# Shaping an antibody interface on ribosomal protein eS17

A binder to this site on the small ribosomal subunit protein eS17 from Halobacteria had to cover greasy helical surface while accommodating the charged side chains around it and the polar backbone of an adjoining loop. Burying hydrocarbon is generally favorable, but burying a polar group without a partner carries a cost, and here the two lay side by side.

Target sequence: MPVQPDYVKKVGGILLERYPEAFTDDFDRNKESVTVLTNVDSKSVRNRIAGYITRRGGEPPRTVEREPSSTAE

Starting antibody Fv: VH: QVQLQESGPGLVKPSETLSVTCTVSGGSISSNGASWGWIRQPPGKGLEWIGSIYYNGISYYNPSLKSRVTISVDTSKNQFSLKLSSVTAADTAVYYCARPGGLLFGRDNVDYSMEESHWGQGTLVTVSS VL: DIQMTQSPSTLSASVGDSVTITCRASQSIDDDLAWYQQKPGKAPKLLIYKASSLASGVPSRFSGSGSGTEFTLTISSLQPDDFATYYCQQLYTGSWTFGQGTKLEIK

A model of the two together, with the target as the first chain:
Amino acid sequence: MPVQPDYVKKVGGILLERYPEAFTDDFDRNKESVTVLTNVDSKSVRNRIAGYITRRGGEPPRTVEREPSSTAE
Amino acid sequence: QVQLQESGPGLVKPSETLSVTCTVSGGSISSNGASWGWIRQPPGKGLEWIGSIYYNGISYYNPSLKSRVTISVDTSKNQFSLKLSSVTAADTAVYYCARPGGLLFGRDNVDYSMEESHWGQGTLVTVSS
Amino acid sequence: DIQMTQSPSTLSASVGDSVTITCRASQSIDDDLAWYQQKPGKAPKLLIYKASSLASGVPSRFSGSGSGTEFTLTISSLQPDDFATYYCQQLYTGSWTFGQGTKLEIK
């Protein structure tokens, strides 16, 4: 089955939002993190998710609930 | 049938290091999507998350405890461990290890789910002179 | 970090009543909220995941609802076995923040 057009972006976005410390601008690091943090069993799909994350430099997409915080976390 | 079992000394002296080990059976600690964590509960009080770890070392810690906590994984023994340094009486608690579930994504779609959580039975660690 | 606030802290009810426990998150956590039941001397037991999905073996009198920042656990037609302490937990991040708990006591 083909991957739905926005699946890679949505999973990558979820990972970046929820596990920002696990990702960097390094594709190989990001591949490992996608593998460890998810049950996605297709290497091709995992590599696409990691590519998406790497293109964002390891930064989450902007959302309403994600703002610069006065409390460091 | 994943099962978790805590082990360690039940009594620790103040200023020393509290150490508890969780042994995983009926499954592998090296499971993708699975996080492994420590939660504690002081007598008569609520649950406090301490920290969690994935088998490759990706870890998260409660900020209020982070300066004193180390969580580690030994994949060859199928175990993960907690060390909490410089303990006081306030660290007396039942210590639980747990696998609350990881993110489970469907192949080629955006749905996701979590596995059922698994908890050890807990072990009381008392900090006393 | 994400703060989870439960209310009430203690709730008194009778067998057969319906009760509602509320959990509020300090920021949106979508539907990534779990509810646990804990009886004295035992580990917590998962009741609800993803805000509204029943865990395996949990009676249908337990129901969860909500998304974003406001969540409820409803227990209809209370049974004697339901008198316990209940916790919510966010799973939106790698941190596993719990609410402070709600003790449900027999009236």

All structures and outcomes below reflect how a structure predictor saw the interface, and none came from an experiment. Residues are numbered sequentially along each chain, without an antibody numbering scheme, and binder residues are marked VH or VL.

In the starting model, CDR-H1 and CDR-H2 lay against target Y19, A22 and the stretch from E32 to L37. CDR-H3 covered target Y7, K10, V11, I14 and the loop around N39, while VL D30 and D32 formed salt bridges with target R18. A script chose the mutations, and each trial was built on and compared with the best design so far, called the template.

## 1. VH Y55L/Y60R

Both tyrosines belonged to CDR-H2, where VH Y55 rested on target V36 and VH Y60 on target Y19. Replacing them was predicted to weaken binding, and the starting design remained the template.

The variant could not be placed with confidence, so no new contacts could be read. Losing both rings may have removed too much packing, though neither mutation was tested alone.

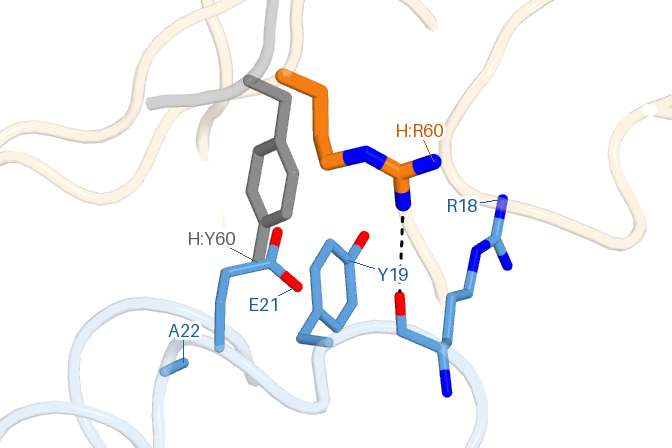
VH Y60R near target R18, Y19, E21 and A22, with the old side chain in gray, the new one in orange and target residues in blue. The close-ups each come from a single predicted structure, whose polar contacts are dashed; some don't hold up in repeat predictions, and the text doesn't count them.

## 2. VH I58F

VH I58, also in CDR-H2, lay against target A22 and S33. With phenylalanine there, the modelled interface improved, and the variant became the template.

The ring kept those partners and reached target R29 as well. Alanine's small side chain leaves room for a broad neighbor, which probably let the ring cover more surface. Packing was lost between VH N56 and target E32 and between VH L103 and target Y19, apparently at an acceptable cost.

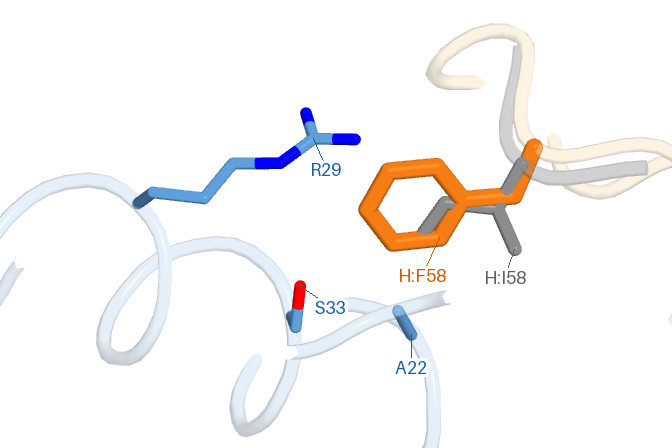
VH I58F with target A22, R29 and S33.

## 3. VH Y54F/Y60M

VH Y54 sat on target V36 and L37, while VH Y60 now only grazed target Y19 and E21. The double mutant was favored by the calculation and was carried forward.

VH F54 kept its contacts and added target Y19, which VH M60 also pressed against. VH F58 left target S33 for Y19 and E21, and VL L91 gained a backbone hydrogen bond to target R18. The hydrogen bond from VH N56 to target E32 disappeared, as did the packing of VH F105 on target I14. Both mutations removed a hydroxyl, so a more hydrophobic cluster around target Y19 was a plausible explanation, with the credit belonging to the pair.

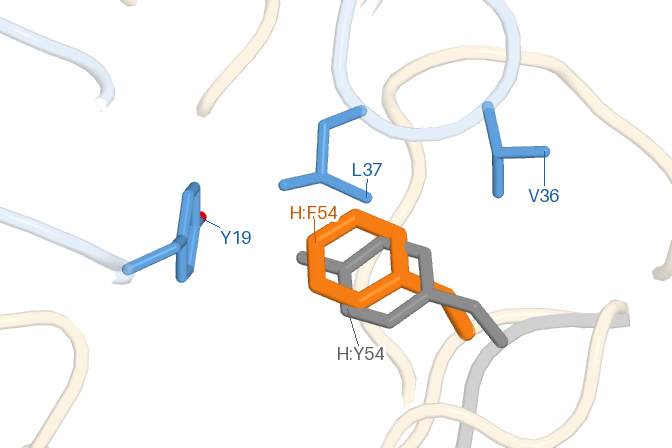
VH Y54F with target Y19, V36 and L37.

## 4. VH F58N

The VH F58 ring now spanned target Y19, E21 and A22. Exchanging it for asparagine gave a predicted loss, and phenylalanine stayed.

The short amide only brushed those same residues. Together with trial 2, this suggested that the position rewarded a large nonpolar surface, since phenylalanine outperformed both isoleucine and asparagine in direct comparisons.

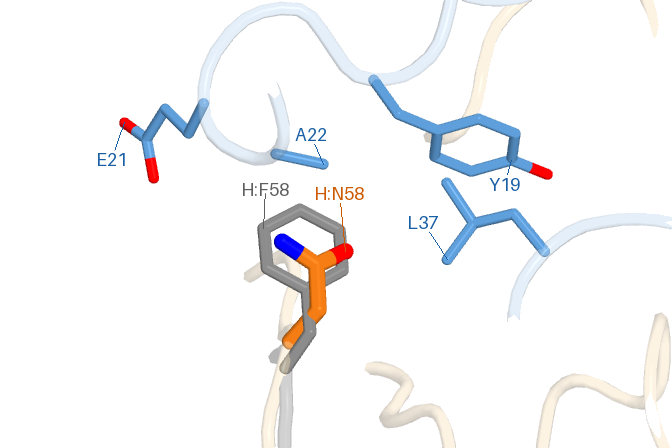
VH F58N with target Y19, E21, A22 and L37.

## 5. VH N32Q/G33I/Y55D

In CDR-H1, VH N32 touched target T35, and VH G33 made backbone-to-backbone hydrogen bonds with target V36 and T38. VH Y55 in CDR-H2 covered target V36. This variant was expected to be a much weaker binder and was dropped.

No reliable pose emerged. A branched side chain could have crowded the close backbone approach that glycine allowed, and aspartate would have been a poor neighbor for valine. The effects could not be separated.

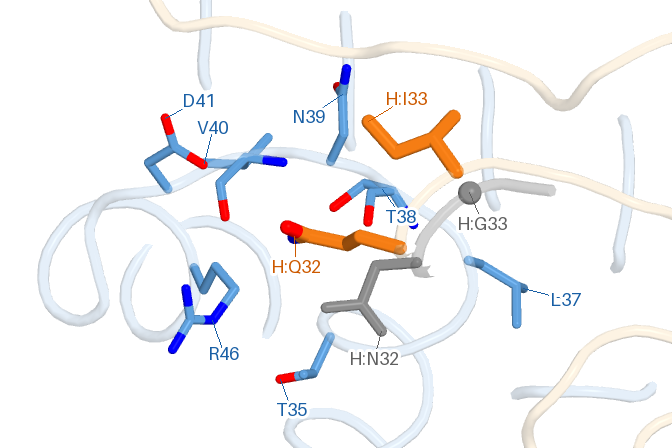
VH G33I and N32Q, superimposed on the template's pose, with target T35, L37, T38, N39, V40, D41 and R46.

## 6. VH G33V/L104N/D111H

VH G33 paired with the backbone of target V36 and T38. In CDR-H3, VH L104 skimmed target N39, and VH D111 had no consistent partner. The modelled interface deteriorated, leaving the template unchanged.

VH V33 kept the hydrogen bond to target V36 but lost the one to T38, instead packing on T38 and N39. VH N104 hydrogen-bonded to target N39, and VH H111 remained uninvolved. VH N32 and N56 also gained hydrogen bonds, to the target T35 backbone and to E32 respectively, while VH F58 slipped off target Y19. The new polar contacts may not have compensated for the disturbed backbone pairing and aromatic packing.

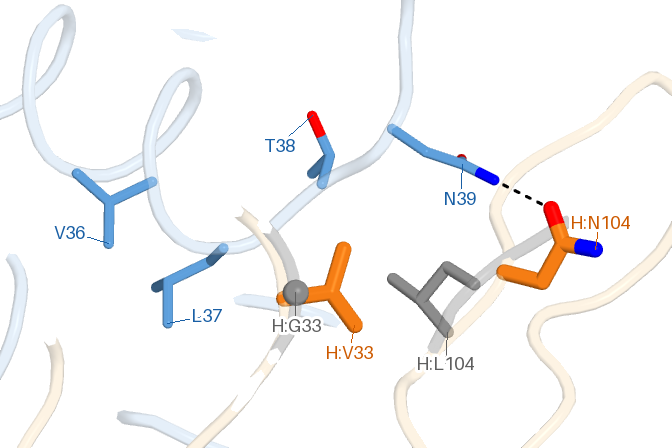
VH G33V and L104N with target V36, L37, T38 and N39, with the old binder superimposed on the new pose.

## 7. VH N32R

VH N32 leaned on target T35. Arginine left predicted binding about where it was and was not adopted.

The longer side chain touched target T35 and N39, hydrogen-bonded to the backbone of target T38 and V40, and formed a salt bridge with target D41. It also came close to the positive charge of target R46. That repulsion, along with the cost of ordering and desolvating arginine, may have cancelled the benefit.

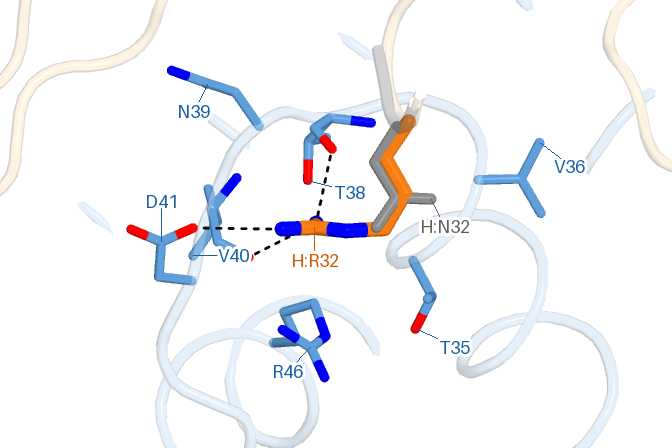
VH N32R with target T35, V36, T38, N39, V40, D41 and R46.

## 8. VH L103G

VH L103 in CDR-H3 made only glancing contact with target N39. The calculation was essentially indifferent to removing its side chain, and the template kept leucine.

VH G103 had no lasting contact with the target, while nearby VH F105 picked up target L15. The leucine seemed to contribute little in this template.

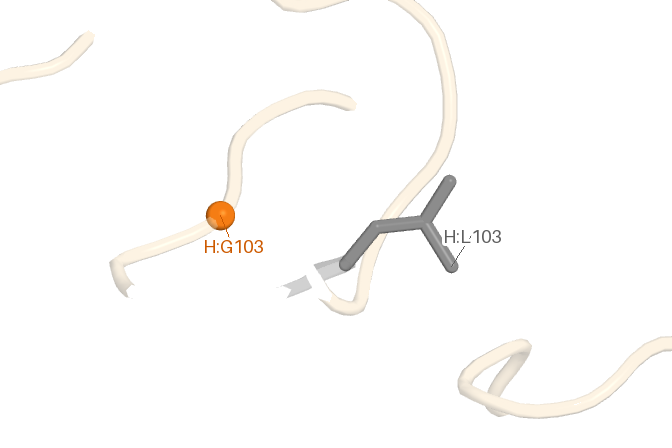
VH L103G, with the old binder superimposed on the new pose and no target residue near enough to be drawn.

## 9. VH F105I and VL L91V

In the template's model, VH F105 made a backbone hydrogen bond to target Y7, and VL L91 made one to target R18. Changing both brought no clear predicted gain or loss, so neither mutation was kept.

VH I105 settled against target I14, L15 and T38 and paired with the backbone of target N39, whereas VL V91 scarcely reached target R18. An aliphatic side chain appeared workable at VH 105, although a gain on one chain could have masked a loss on the other.

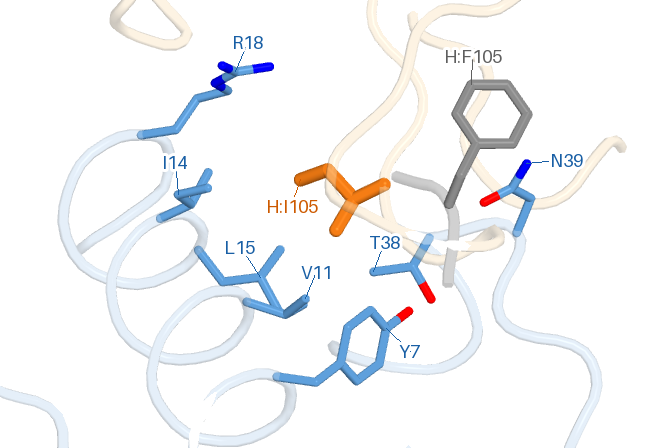
VH F105I with target Y7, V11, I14, L15, R18, T38 and N39.

## 10. VH G106W/D111Q

VH G106 hydrogen-bonded through its backbone to target Y7, and VH D111 had no steady contact. The variant was expected to bind about as well as the template, which stayed in place.

VH W106 lost that hydrogen bond and only flanked target Y7 and N39, while VH Q111 found no partner. The large indole probably added little because it buried so little of the target.

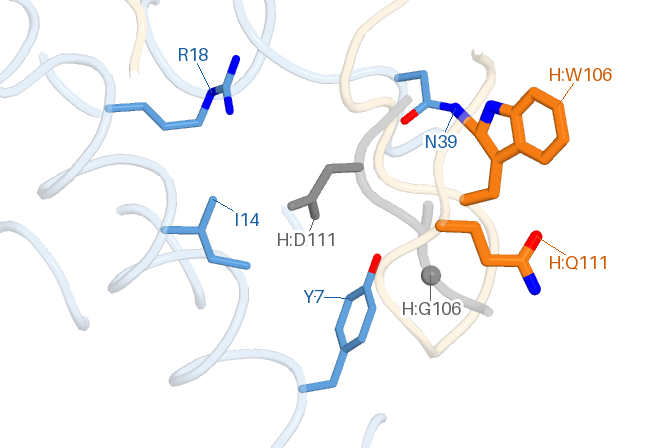
VH G106W and D111Q with target Y7, I14, R18 and N39.

## 11. VH F54D/N56S

VH F54 lay across target Y19, V36 and L37, with VH N56 also against target V36. The pair of mutations was strongly disfavored by the calculation and was discarded.

The prediction no longer settled on a confident pose. Putting a carboxylate in place of a ring on this hydrophobic patch was the likeliest cause, although the serine may have contributed.

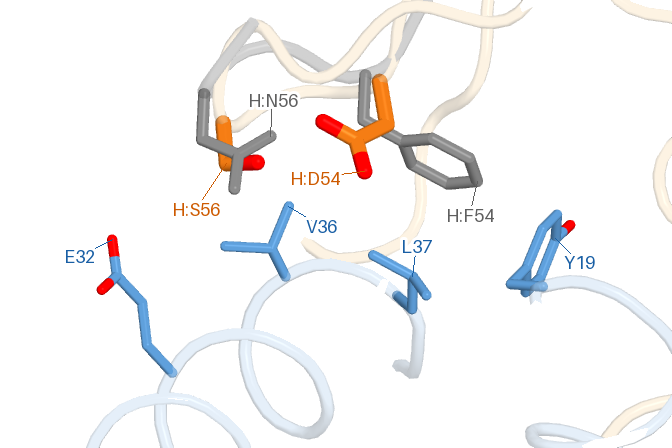
VH F54D and N56S, superimposed on the template's pose, with target Y19, E32, V36 and L37.

## 12. VH N32L/N109E

VH N32 contacted target T35, and VH N109 in CDR-H3 lightly touched target K10. A large predicted loss followed, and the template was retained.

VH L32 still lay on target T35, while VH E109 grazed target Y7 and formed no salt bridge with K10. These modest contact changes did not explain the size of the loss.

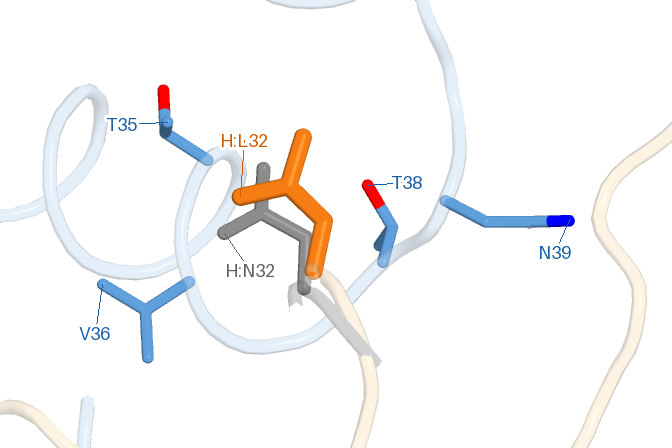
VH N32L with target T35, V36, T38 and N39.

## 13. VH L104Y and VL D30N/Y92G

VH L104 was at the edge of target N39. VL D30 in CDR-L1 no longer held its initial salt bridge, and VL Y92 in CDR-L3 only brushed target E17 and R18. The combination was predicted to strengthen binding and became the template.

VH Y104 packed against target N39, plausibly because a flat ring suits the planar amide. VL N30 had no steady contact, and VL G92 remained marginally in touch with target R18. The tyrosine made the most visible new contact, but removing an unpaired charge or an underused ring from VL could also have helped.

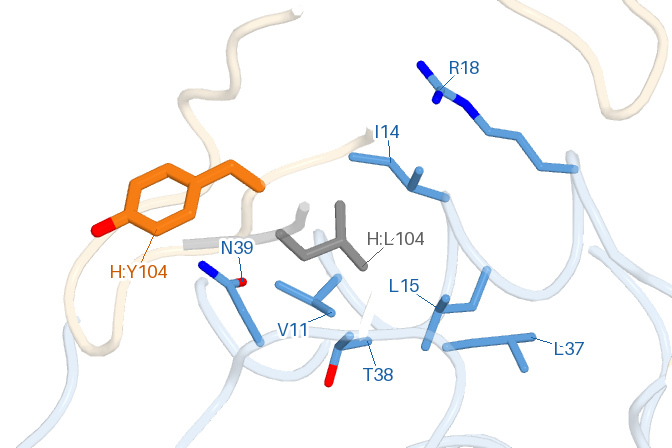
VH L104Y with target V11, I14, L15, R18, L37, T38 and N39.

## 14. VH F54I/Y55R/N56T

These consecutive CDR-H2 residues all touched target V36, and VH F54 also covered target Y19 and L37. The variant was predicted to bind far more weakly and was set aside.

Its placement was too uncertain to assign contacts. Isoleucine preserved hydrophobicity but not ring shape, and arginine brought a charge beside target V36. Either could have disrupted the patch, as could the threonine.

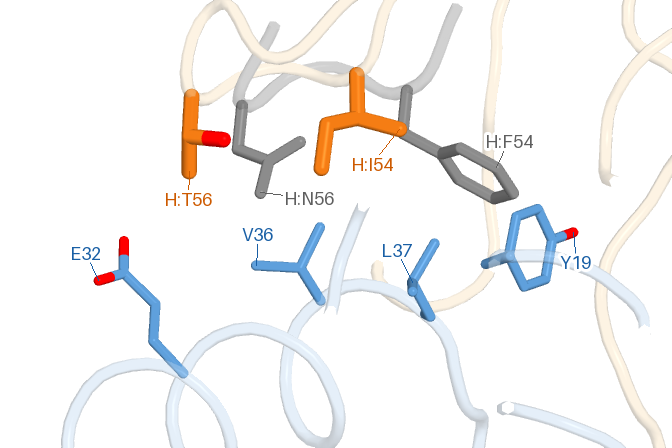
VH F54I and N56T with target Y19, E32, V36 and L37.

## 15. VH F54Y/F105H/D108G

VH F54 covered target Y19, V36 and L37. In this template, VH F105 nestled among target V11, I14, L15 and T38, with a backbone hydrogen bond to target N39, and VH D108 skirted target M1, Q4 and Y7. The modelled interface deteriorated, and the mutations were not kept.

The pose shifted. VH Y54 retained its packing and added a hydrogen bond to target Y19, but VH H105 only grazed target I14, R18 and N39, and VH G108 just reached target Y7. VH Y104 came off target N39, and VH V110 traded target Y7 for V11. Since isoleucine had been tolerated at VH 105, histidine's polarity was a reasonable suspect, though it was not tested alone.

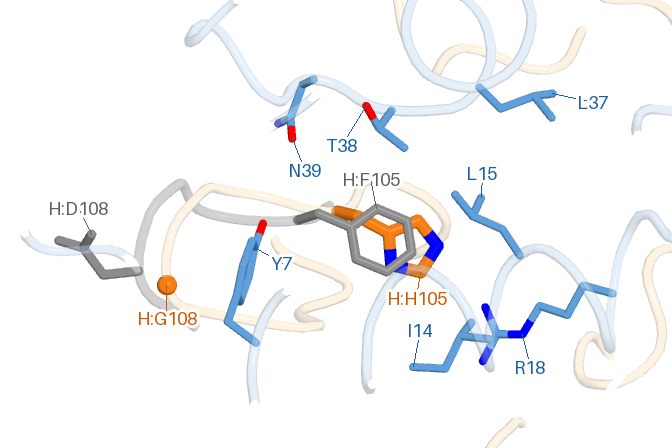
VH F105H and D108G with target Y7, I14, L15, R18, L37, T38 and N39.

## The resulting design

The best design came from trial 13 and carried VH Y54F/I58F/Y60M/L104Y and VL D30N/Y92G. Its interface was modelled with confidence, and it was expected to be a much stronger binder than the starting Fv.

Final sequence: VH: QVQLQESGPGLVKPSETLSVTCTVSGGSISSNGASWGWIRQPPGKGLEWIGSIFYNGFSMYNPSLKSRVTISVDTSKNQFSLKLSSVTAADTAVYYCARPGGLYFGRDNVDYSMEESHWGQGTLVTVSS VL: DIQMTQSPSTLSASVGDSVTITCRASQSINDDLAWYQQKPGKAPKLLIYKASSLASGVPSRFSGSGSGTEFTLTISSLQPDDFATYYCQQLGTGSWTFGQGTKLEIK

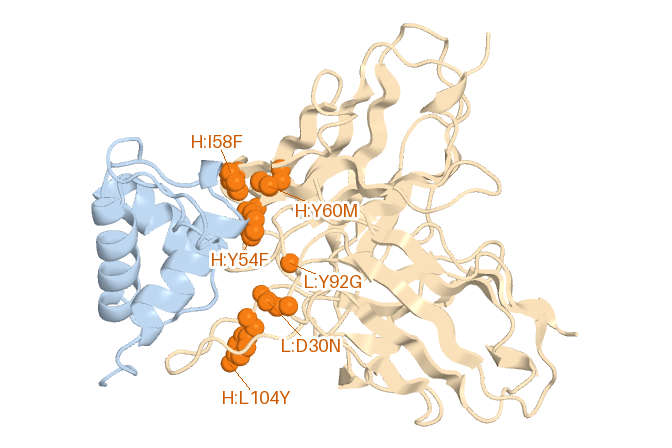
The whole final complex, with the target in pale blue, the binder in pale orange and side chains that differ from the start as orange spheres.

## What the predictions favored at this site

The predictions favored nonpolar coverage of target Y19, A22, V36 and L37 by CDR-H2. Phenylalanine at VH 58 had the most direct support, followed by the pairing of VH F54 with M60. Every variant that replaced a ring at VH 54 or 55 with a nonaromatic residue lost its confident pose, although each carried other mutations too.

On target V11, I14 and L15, the models favored a hydrophobic residue at VH 105, with tyrosine at neighboring VH 104 covering target N39. Glycine at VH 33 appeared best suited to pairing with the target V36 and T38 backbone. In the final model, target R18 was held by a salt bridge from VL D32, a backbone hydrogen bond from VL L91, and packing from VH L103 and Y112.

The calculations argued against small polar or charged residues on the hydrophobic patches, and less directly against branched side chains at VH 33. Extra polar contacts from VH 32 brought no predicted gain, nor did the variant with added bulk at VH 106.